# Designing a minibinder for the ribosomal silencing factor RsfS

The binder covers a patch of RsfS from Lawsonella where a sheet of strands meets helices and loops. Aromatic and aliphatic side chains fill much of this surface, with charged ones around them. All structures and binding outcomes here are computed, and none comes from an experiment.

Target sequence: MTASANAIEIATWAAQAADSKKADNIRILDVSERLAITDCFVIASADNERQVNAIVDGVEEALLKHKVKPVRREGGKEGRWILIDFVDVVVHVQHADEREFYGLDSLWKDCPEISWGSAVDAVTAGDAVEAEATEG

Starting binder, 66 residues: NPRIKFIKRLIIILAHRYIDKNGGKVNESDIRSFISEYLKEILEFFGLEDYFDEVLEAVLEIILSQ

Predicted starting complex, target first:
């Protein structure tokens, strides 16, 4: 995997935030080898425009808590496809119909996918593992 | 064509990432070459090669107007 550890961490935080907003089909793609200008794409979707916008807001809010701010944003008013540029990570949030129709996932199907866990699952699993290790 | 709007937005983001990675400096020839490479691949993927010149010039107009 060629994406930086920092980019993977940012991408994971973004994916977890999207999951907390009930996004569908959340994926992290390592695009660093193919697209030299960034490390990861985070791709998520939702069934309606309001939820797409809520996911975007949630991602930006969560990353701000980690002191990660976007440098630009494309799209957004119509809630059909929004791109958020976090430098080493670019977040794509799409209406599900657009995701299926445009085939974004297939465009970079040869890029490695990075595993991630939801904020709830990751926190719970991490706490349990750390607690057991610490006490054991 | 609704895919063209999608492709323009994606290419604009990629172009801005390229500009930022080069310290904000933009050589028109270099950014044109960068955009052309990815745009060609993306348009070929969607079977929209006929739109190459239209999309390239539209994106360059946006990028170079800054």
């Amino acid at each position: 995997m060629t994406a930086s550890a920092n980019a993977i961490e940012i991408a994971t935080w973004a994916a977890q935030a999207a999951d907390s907003k009930k996004a569908d089909n959340i994926r992290i793609l390592d695009v660093s080898e193919r697209l030299a200008i960034t490390d990861c794409f985070v791709i998520a979707s939702a069934d309606n425009e309001r939820q797409v916008n809520a996911i975007v807001d949630g991602v930006e809010e969560a990353l701000l808590k980690h002191k990660v701010k976007p440098v630009r944003r494309e799209g957004g008013k119509e809630g059909r496809w929004i791109l958020i540029d976090f430098v080493d990570v670019v977040v794509h949030v799409q209406h599900a119909d657009e995701r299926e129709f445009y085939g974004l996932d297939s465009l970079w199907k040869d890029c490695p996918e990075i595993s991630w866990g939801s904020a709830v699952d990751a926190v719970t699993a991490g706490d349990a593992v750390e607690a057991e290790a610490t006490e054991g | 064509n609704p895919r063209i709007k999608f492709i323009k937005r994606l290419i604009i983001i990629l172009a801005h990432r390229y500009i930022d990675k080069n310290g904000g400096k933009v050589n028109e020839s270099d950014i044109r070459s960068f955009i052309s490479e990815y745009l060609k691949e993306i348009l070929e993927f969607f079977g929209l090669e006929d739109y190459f010149d239209e999309v390239l010039e539209a994106v360059l107009e946006i990028i170079l107007s800054q």

The binder presents two helices. Helix 1 runs from the target's Phe101 and Tyr102, past Trp81 and Leu83, to Asp85 and Ile37. Helix 2 lies by the target's Arg34, Leu35 and Leu107. Each design edits the current lead, initially the starting binder, and is compared with it.

## Design 1

Q: What do R3M, L10Y, I13F and H16L do together?

A: Predicted affinity is higher, and this becomes the current lead. In helix 1, Tyr10 hydrogen-bonds to the target's His92 and Trp108, which leucine cannot do. Phe13 keeps isoleucine's contacts and extends to the target's Ile84, Asp85 and Val90. Met3 adds target Phe101, while Leu16 stays against target Arg72. Fuller coverage probably helps, though no single edit can take the credit.

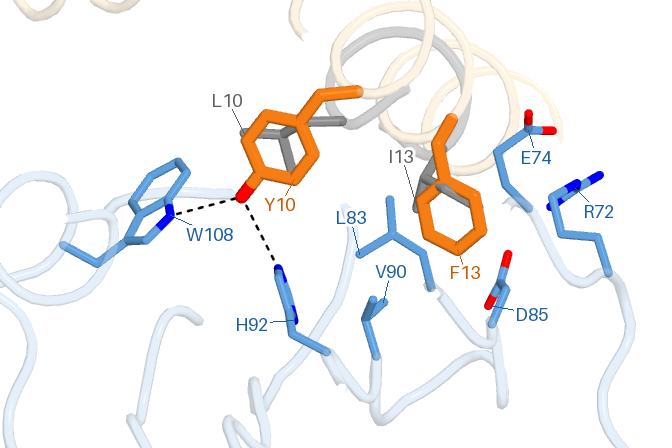
L10Y and I13F near target Leu83, His92 and Trp108, with old side chains gray, new ones orange and target residues blue. The close-ups each come from a single predicted structure, whose polar contacts are dashed; the text goes by what most predictions agree on, which may be fewer bonds.

## Design 2

Q: How does the binder fare with Y18F and F46I?

A: Predicted affinity is about the same, so the current lead stays. Binder Phe18 meets target Ile37 as tyrosine does, suggesting that the hydroxyl is dispensable. In helix 2, Ile46 gives up phenylalanine's contact with target Tyr102 at no evident cost.

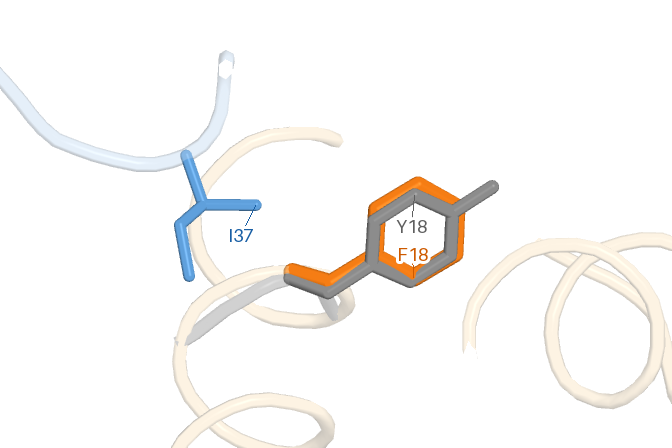
Y18F beside target Ile37.

## Design 3

Q: What follows from R9Y and R17Y?

A: The design comes out far behind in the prediction and is dropped. In the current lead, these helix 1 arginines form salt bridges, Arg9 with target Glu74 and Arg17 with target Asp85. Neutral tyrosines can form neither, a plausible cause, but the new complex is too uncertain to inspect.

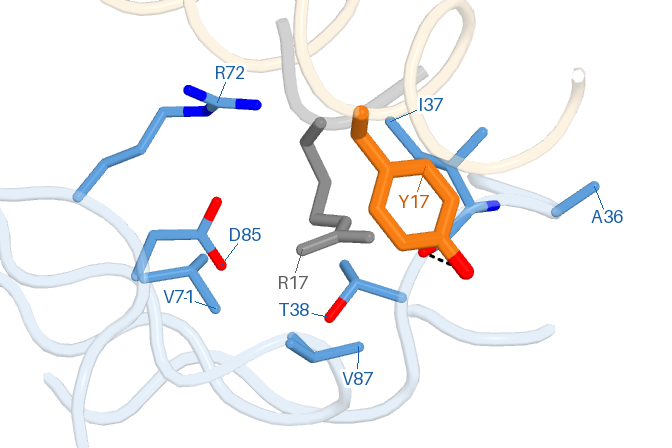
R17Y with target Ile37, Arg72 and Asp85.

## Design 4

Q: What does R17W do alone?

A: This is expected to be a much weaker binder, with no reliable placement on the target, and it is set aside. Binder Arg17 pairs with target Asp85, hydrogen-bonds to the Ile37 backbone and lies against Val87. A rigid, uncharged ring seems a poor substitute for that flexible, charged chain.

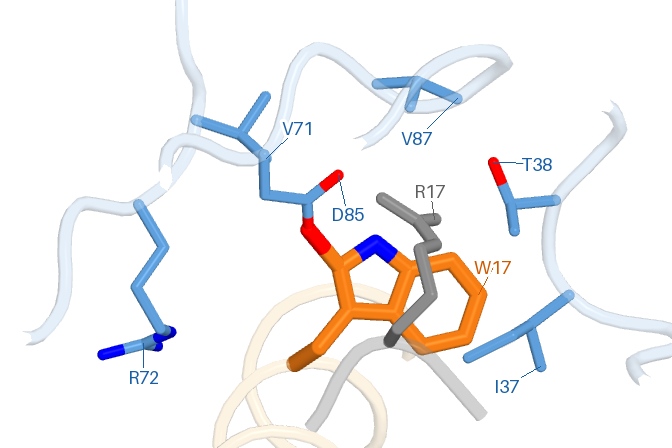
R17W with target Ile37, Asp85 and Val87.

## Design 5

Q: What happens when Y18F is paired with K40D?

A: The prediction comes out about level, and neither edit is kept. Binder Phe18 again preserves the contact with target Ile37. Position 40 in helix 2 has no lasting hold on the target before or after, which may explain why reversing its charge matters little.

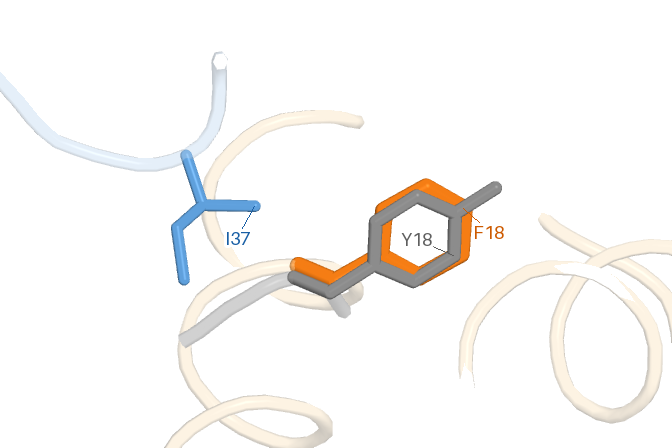
Y18F next to target Ile37.

## Design 6

Q: How do F13Y and Y38K affect the design?

A: Predicted affinity is far lower, so the current lead stands. Binder Phe13 sits against target Leu83 and Val90, where an added hydroxyl may be hard to accommodate. In helix 2, lysine replaces a ring touching target Leu35 and puts positive charge near target Arg34. Either could hurt, and the model settles on no trustworthy arrangement.

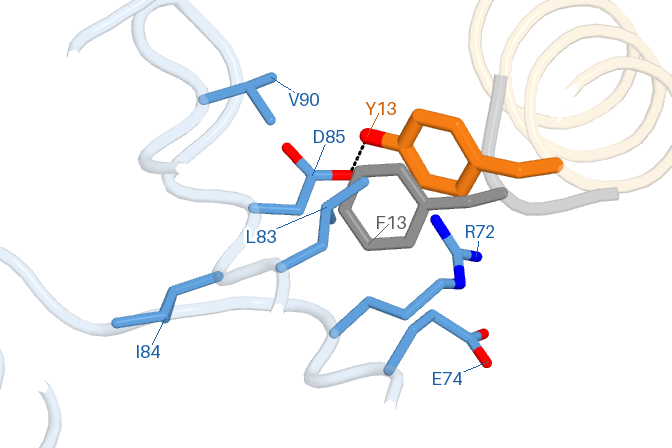
F13Y with target Leu83, Asp85 and Val90.

## Design 7

Q: What comes of F13W and K21R?

A: The pair comes out behind in the prediction and is not kept. Binder Trp13 shifts toward the target's Ile37, Thr38 and Phe41 and hydrogen-bonds to Asp85, leaving Arg72, Glu74 and Ile84. Binder Tyr10 also loses its bond to target His92. Arg21 adds a hydrogen bond to the target's Ala36 backbone, but the larger ring may disturb more than this repays.

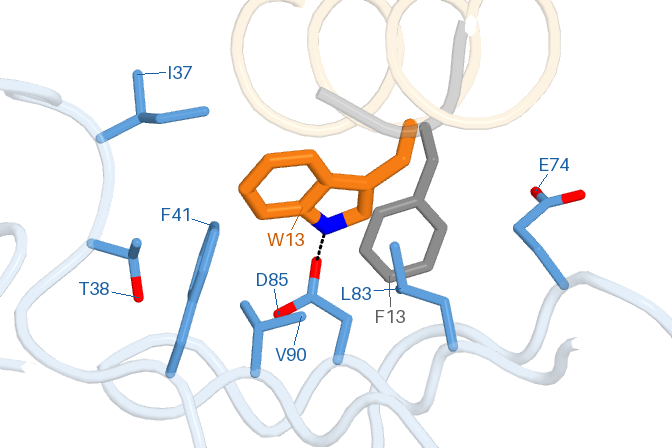
F13W with target Ile37, Phe41, Leu83 and Asp85.

## Design 8

Q: What is the effect of M3F, R9E, Y10E and F13W?

A: A much weaker binder is expected, and all four are discarded. No dependable complex emerges, so explanations are tentative. Binder Glu9 would face the like charge of target Glu74, and Glu10 would bring an acid among target Trp81, Leu83 and Trp108. The bulkier Phe3 and Trp13 cannot be judged separately.

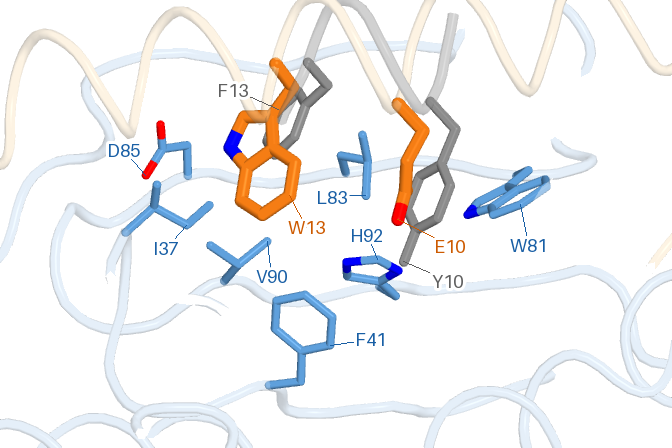
F13W and Y10E with target Trp81, Leu83, Asp85 and His92.

## Design 9

Q: Where do F6A, R9F, E41D and F45M leave the binder?

A: It falls far behind in the prediction, its position unresolved, and the current lead remains. Ala6 removes a ring touching the target's Trp81, Tyr102 and Leu104, and Phe9 cannot pair with target Glu74. In helix 2, Asp41 shortens the acid that reaches target Arg34, while Met45 replaces the ring against target Leu107. Any of these might contribute.

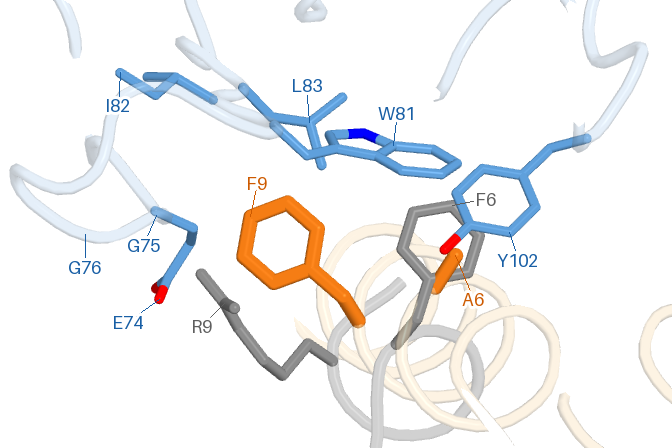
R9F and F6A with target Glu74, Trp81 and Tyr102.

## Design 10

Q: What do R17Q and F45Y bring?

A: Predicted affinity is lower, and the edits are left behind. Binder Gln17 hydrogen-bonds to target Asp85 but loses the salt bridge, the Val87 contact and the bond to the Ile37 backbone. Binder Tyr45 gains a hydrogen bond to the target's Gly103 backbone. The losses at 17 plausibly outweigh that gain.

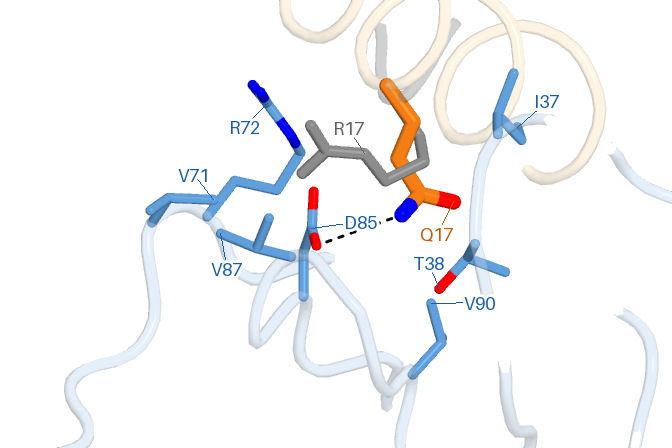
R17Q with target Ile37, Asp85 and Val87.

## Design 11

Q: How does the design respond to P2R and E41F?

A: It is expected to be a much stronger binder and becomes the current lead. At the start of helix 1, Arg2 replaces a proline lacking lasting contacts. It forms a salt bridge with target Glu98, touches Phe101 and hydrogen-bonds to Tyr102. Binder Phe41 trades glutamate's salt bridge with target Arg34 for packing against Arg34, Leu107 and Trp108, a surface that should suit a ring. Their separate shares are unknown.

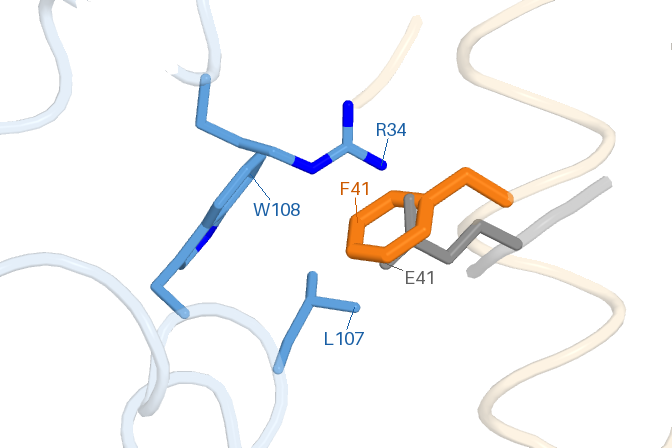
E41F with target Arg34, Leu107 and Trp108.

## Design 12

Q: What results from R9M and Y10E?

A: Predicted affinity drops sharply, so neither is adopted. Binder Met9 still touches target Glu74 and Trp81, but without a salt bridge. Glu10 only grazes the site tyrosine fills and loses the hydrogen bonds to target His92 and Trp108. A small, charged group probably suits these largely nonpolar surroundings poorly.

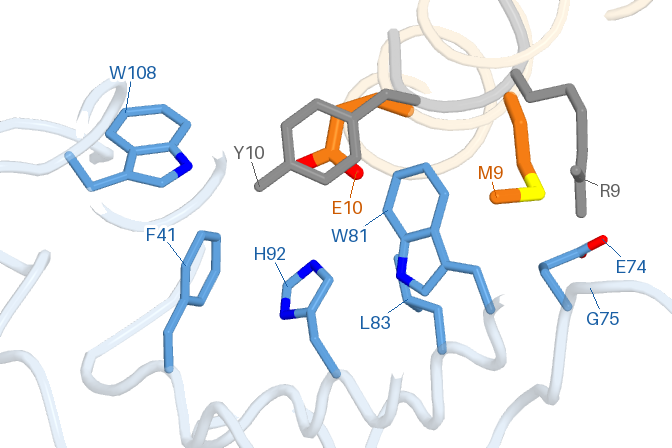
Y10E and R9M with target Glu74, Trp81, His92 and Trp108.

## Design 13

Q: What changes with F6Y and F41Q?

A: The design comes out far behind in the prediction, leaving the current lead in place. Binder Tyr6 keeps target Trp81 and Tyr102 but loses Leu104. Binder Gln41 hydrogen-bonds to target Arg34 while giving up Leu107 and Trp108. Both edits add polarity and shed nonpolar contact, which likely explains the decline.

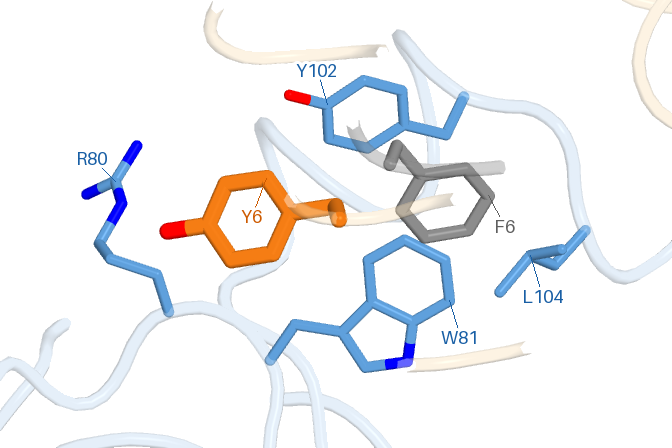
F6Y with target Trp81, Tyr102 and Leu104.

## Design 14

Q: How does R17Q fare alongside I42Y?

A: Predicted affinity is much lower, and the pair is rejected. Glutamine again removes the charge facing target Asp85. Tyrosine may also be too bulky where binder Ile42, in helix 2, meets target Leu107, but the modelled complex is too doubtful to check.

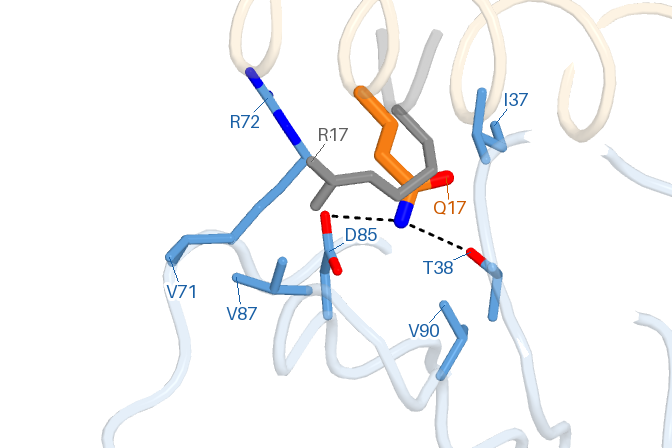
R17Q near target Ile37, Arg72 and Asp85.

## Design 15

Q: What do Y10F, R17K, F34L and I42A do as a set?

A: The result is expected to be a much weaker binder and is not carried forward. Phe10 lacks the hydroxyl that bonds to target His92 and Trp108. In helix 2, the smaller Leu34 and Ala42 scarcely reach target Ile37 and Leu107, respectively. Lys17 keeps the salt bridge to target Asp85, so that bridge cannot sustain the design by itself.

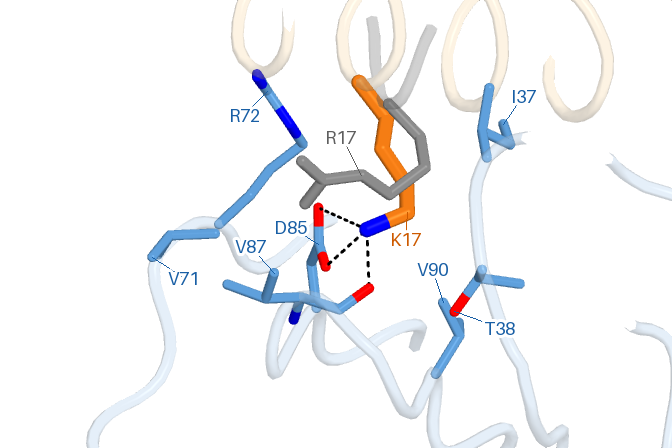
R17K with target Ile37, Thr38 and Asp85.

## Design 16

Q: What is the outcome of F45H and F46K?

A: The design comes out ahead in the prediction and takes over as the current lead. Binder His45 retains contact with target Ser106 and Leu107 and adds hydrogen bonds to Ser106, including its backbone. Lys46 exchanges ring packing against target Tyr102 for a hydrogen bond to its backbone. This edge appears to welcome polar partners, though the edits are not separated.

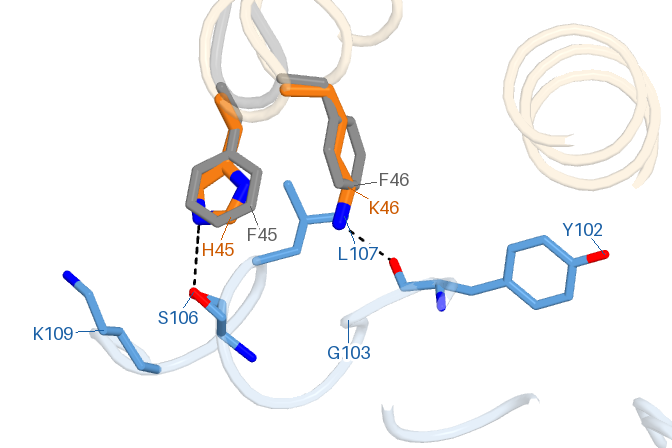
F45H and F46K with target Tyr102, Ser106 and Leu107.

## Design 17

Q: What does Y38L do alone?

A: Predicted affinity is higher, making this the current lead. Binder Leu38 loses tyrosine's hydrogen bond to the target's Arg34 backbone and only brushes Leu35 and Trp108. Elsewhere, binder Phe13 gains target Arg73, while Lys21 loses target Ala36. These contacts do not explain the improvement.

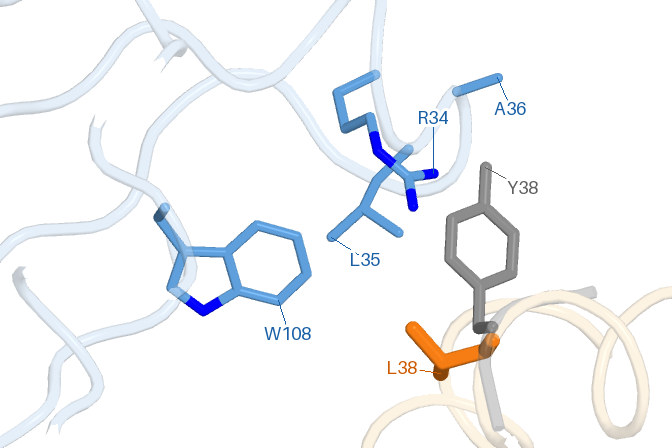
Y38L with target Arg34, Leu35 and Trp108.

## Design 18

Q: What happens with R9H and D20Y?

A: The pair comes out behind in the prediction, and the current lead holds. Binder His9 keeps target Trp81 but loses the salt bridge to Glu74. Further along helix 1, Tyr20 swaps a salt bridge with target Arg72 for contact with Val71 and Val87. The new packing apparently does not repay the lost charge pairs.

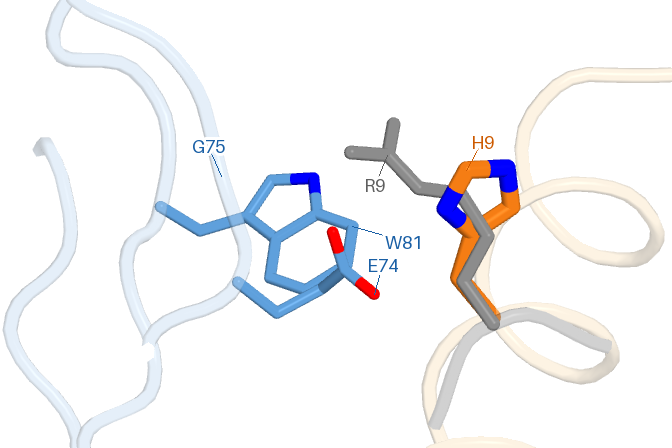
R9H with target Glu74, Gly75 and Trp81.

## The resulting binder

Design 17 is the best overall, with a confidently modelled interface and predicted affinity far above that of the starting binder. It carries P2R, R3M, L10Y, I13F, H16L, Y38L, E41F, F45H and F46K.

Final sequence: NRMIKFIKRYIIFLALRYIDKNGGKVNESDIRSFISELLKFILEHKGLEDYFDEVLEAVLEIILSQ

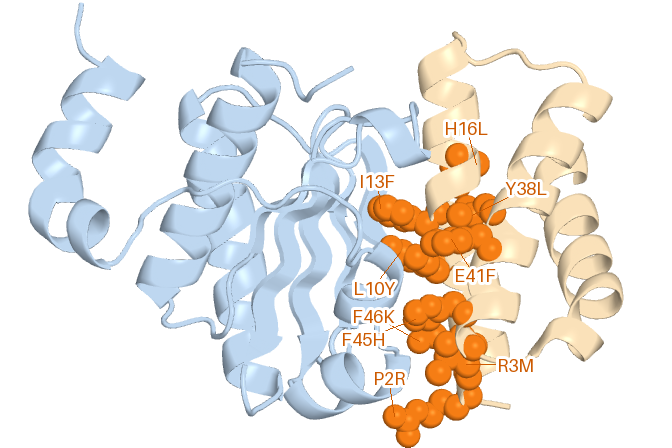
The whole final complex, with the target pale blue, the binder pale orange and side chains that differ from the start as orange spheres.

## What this target wants

The predictions favor an aromatic core on helix 1: Phe6 against target Trp81 and Leu104, Tyr10 bonding to target His92 and Trp108, and Phe13 over target Leu83 and Val90. Around it they favor complementary charges, pairing binder Arg2, Arg9, Arg17 and Asp20 with target Glu98, Glu74, Asp85 and Arg72, respectively.

On helix 2, they favor binder Phe41 against target Leu107 and Trp108, with Ile42 alongside and Phe34 reaching target Ile37. Leucine is preferred to tyrosine at 38, and the hydrogen-bonding pair His45 and Lys46 suits the edge by target Ser106 and Tyr102. Binder positions 18 and 40 tolerate the edits tried.

The predictions argue against replacing the binder's Arg9 or Arg17, putting an acid at 10, enlarging Phe13, shrinking the nonpolar contacts at 6, 34 and 42, or making 41 polar. Only R17W and Y38L are tested alone, so most of these preferences are inferred from combinations.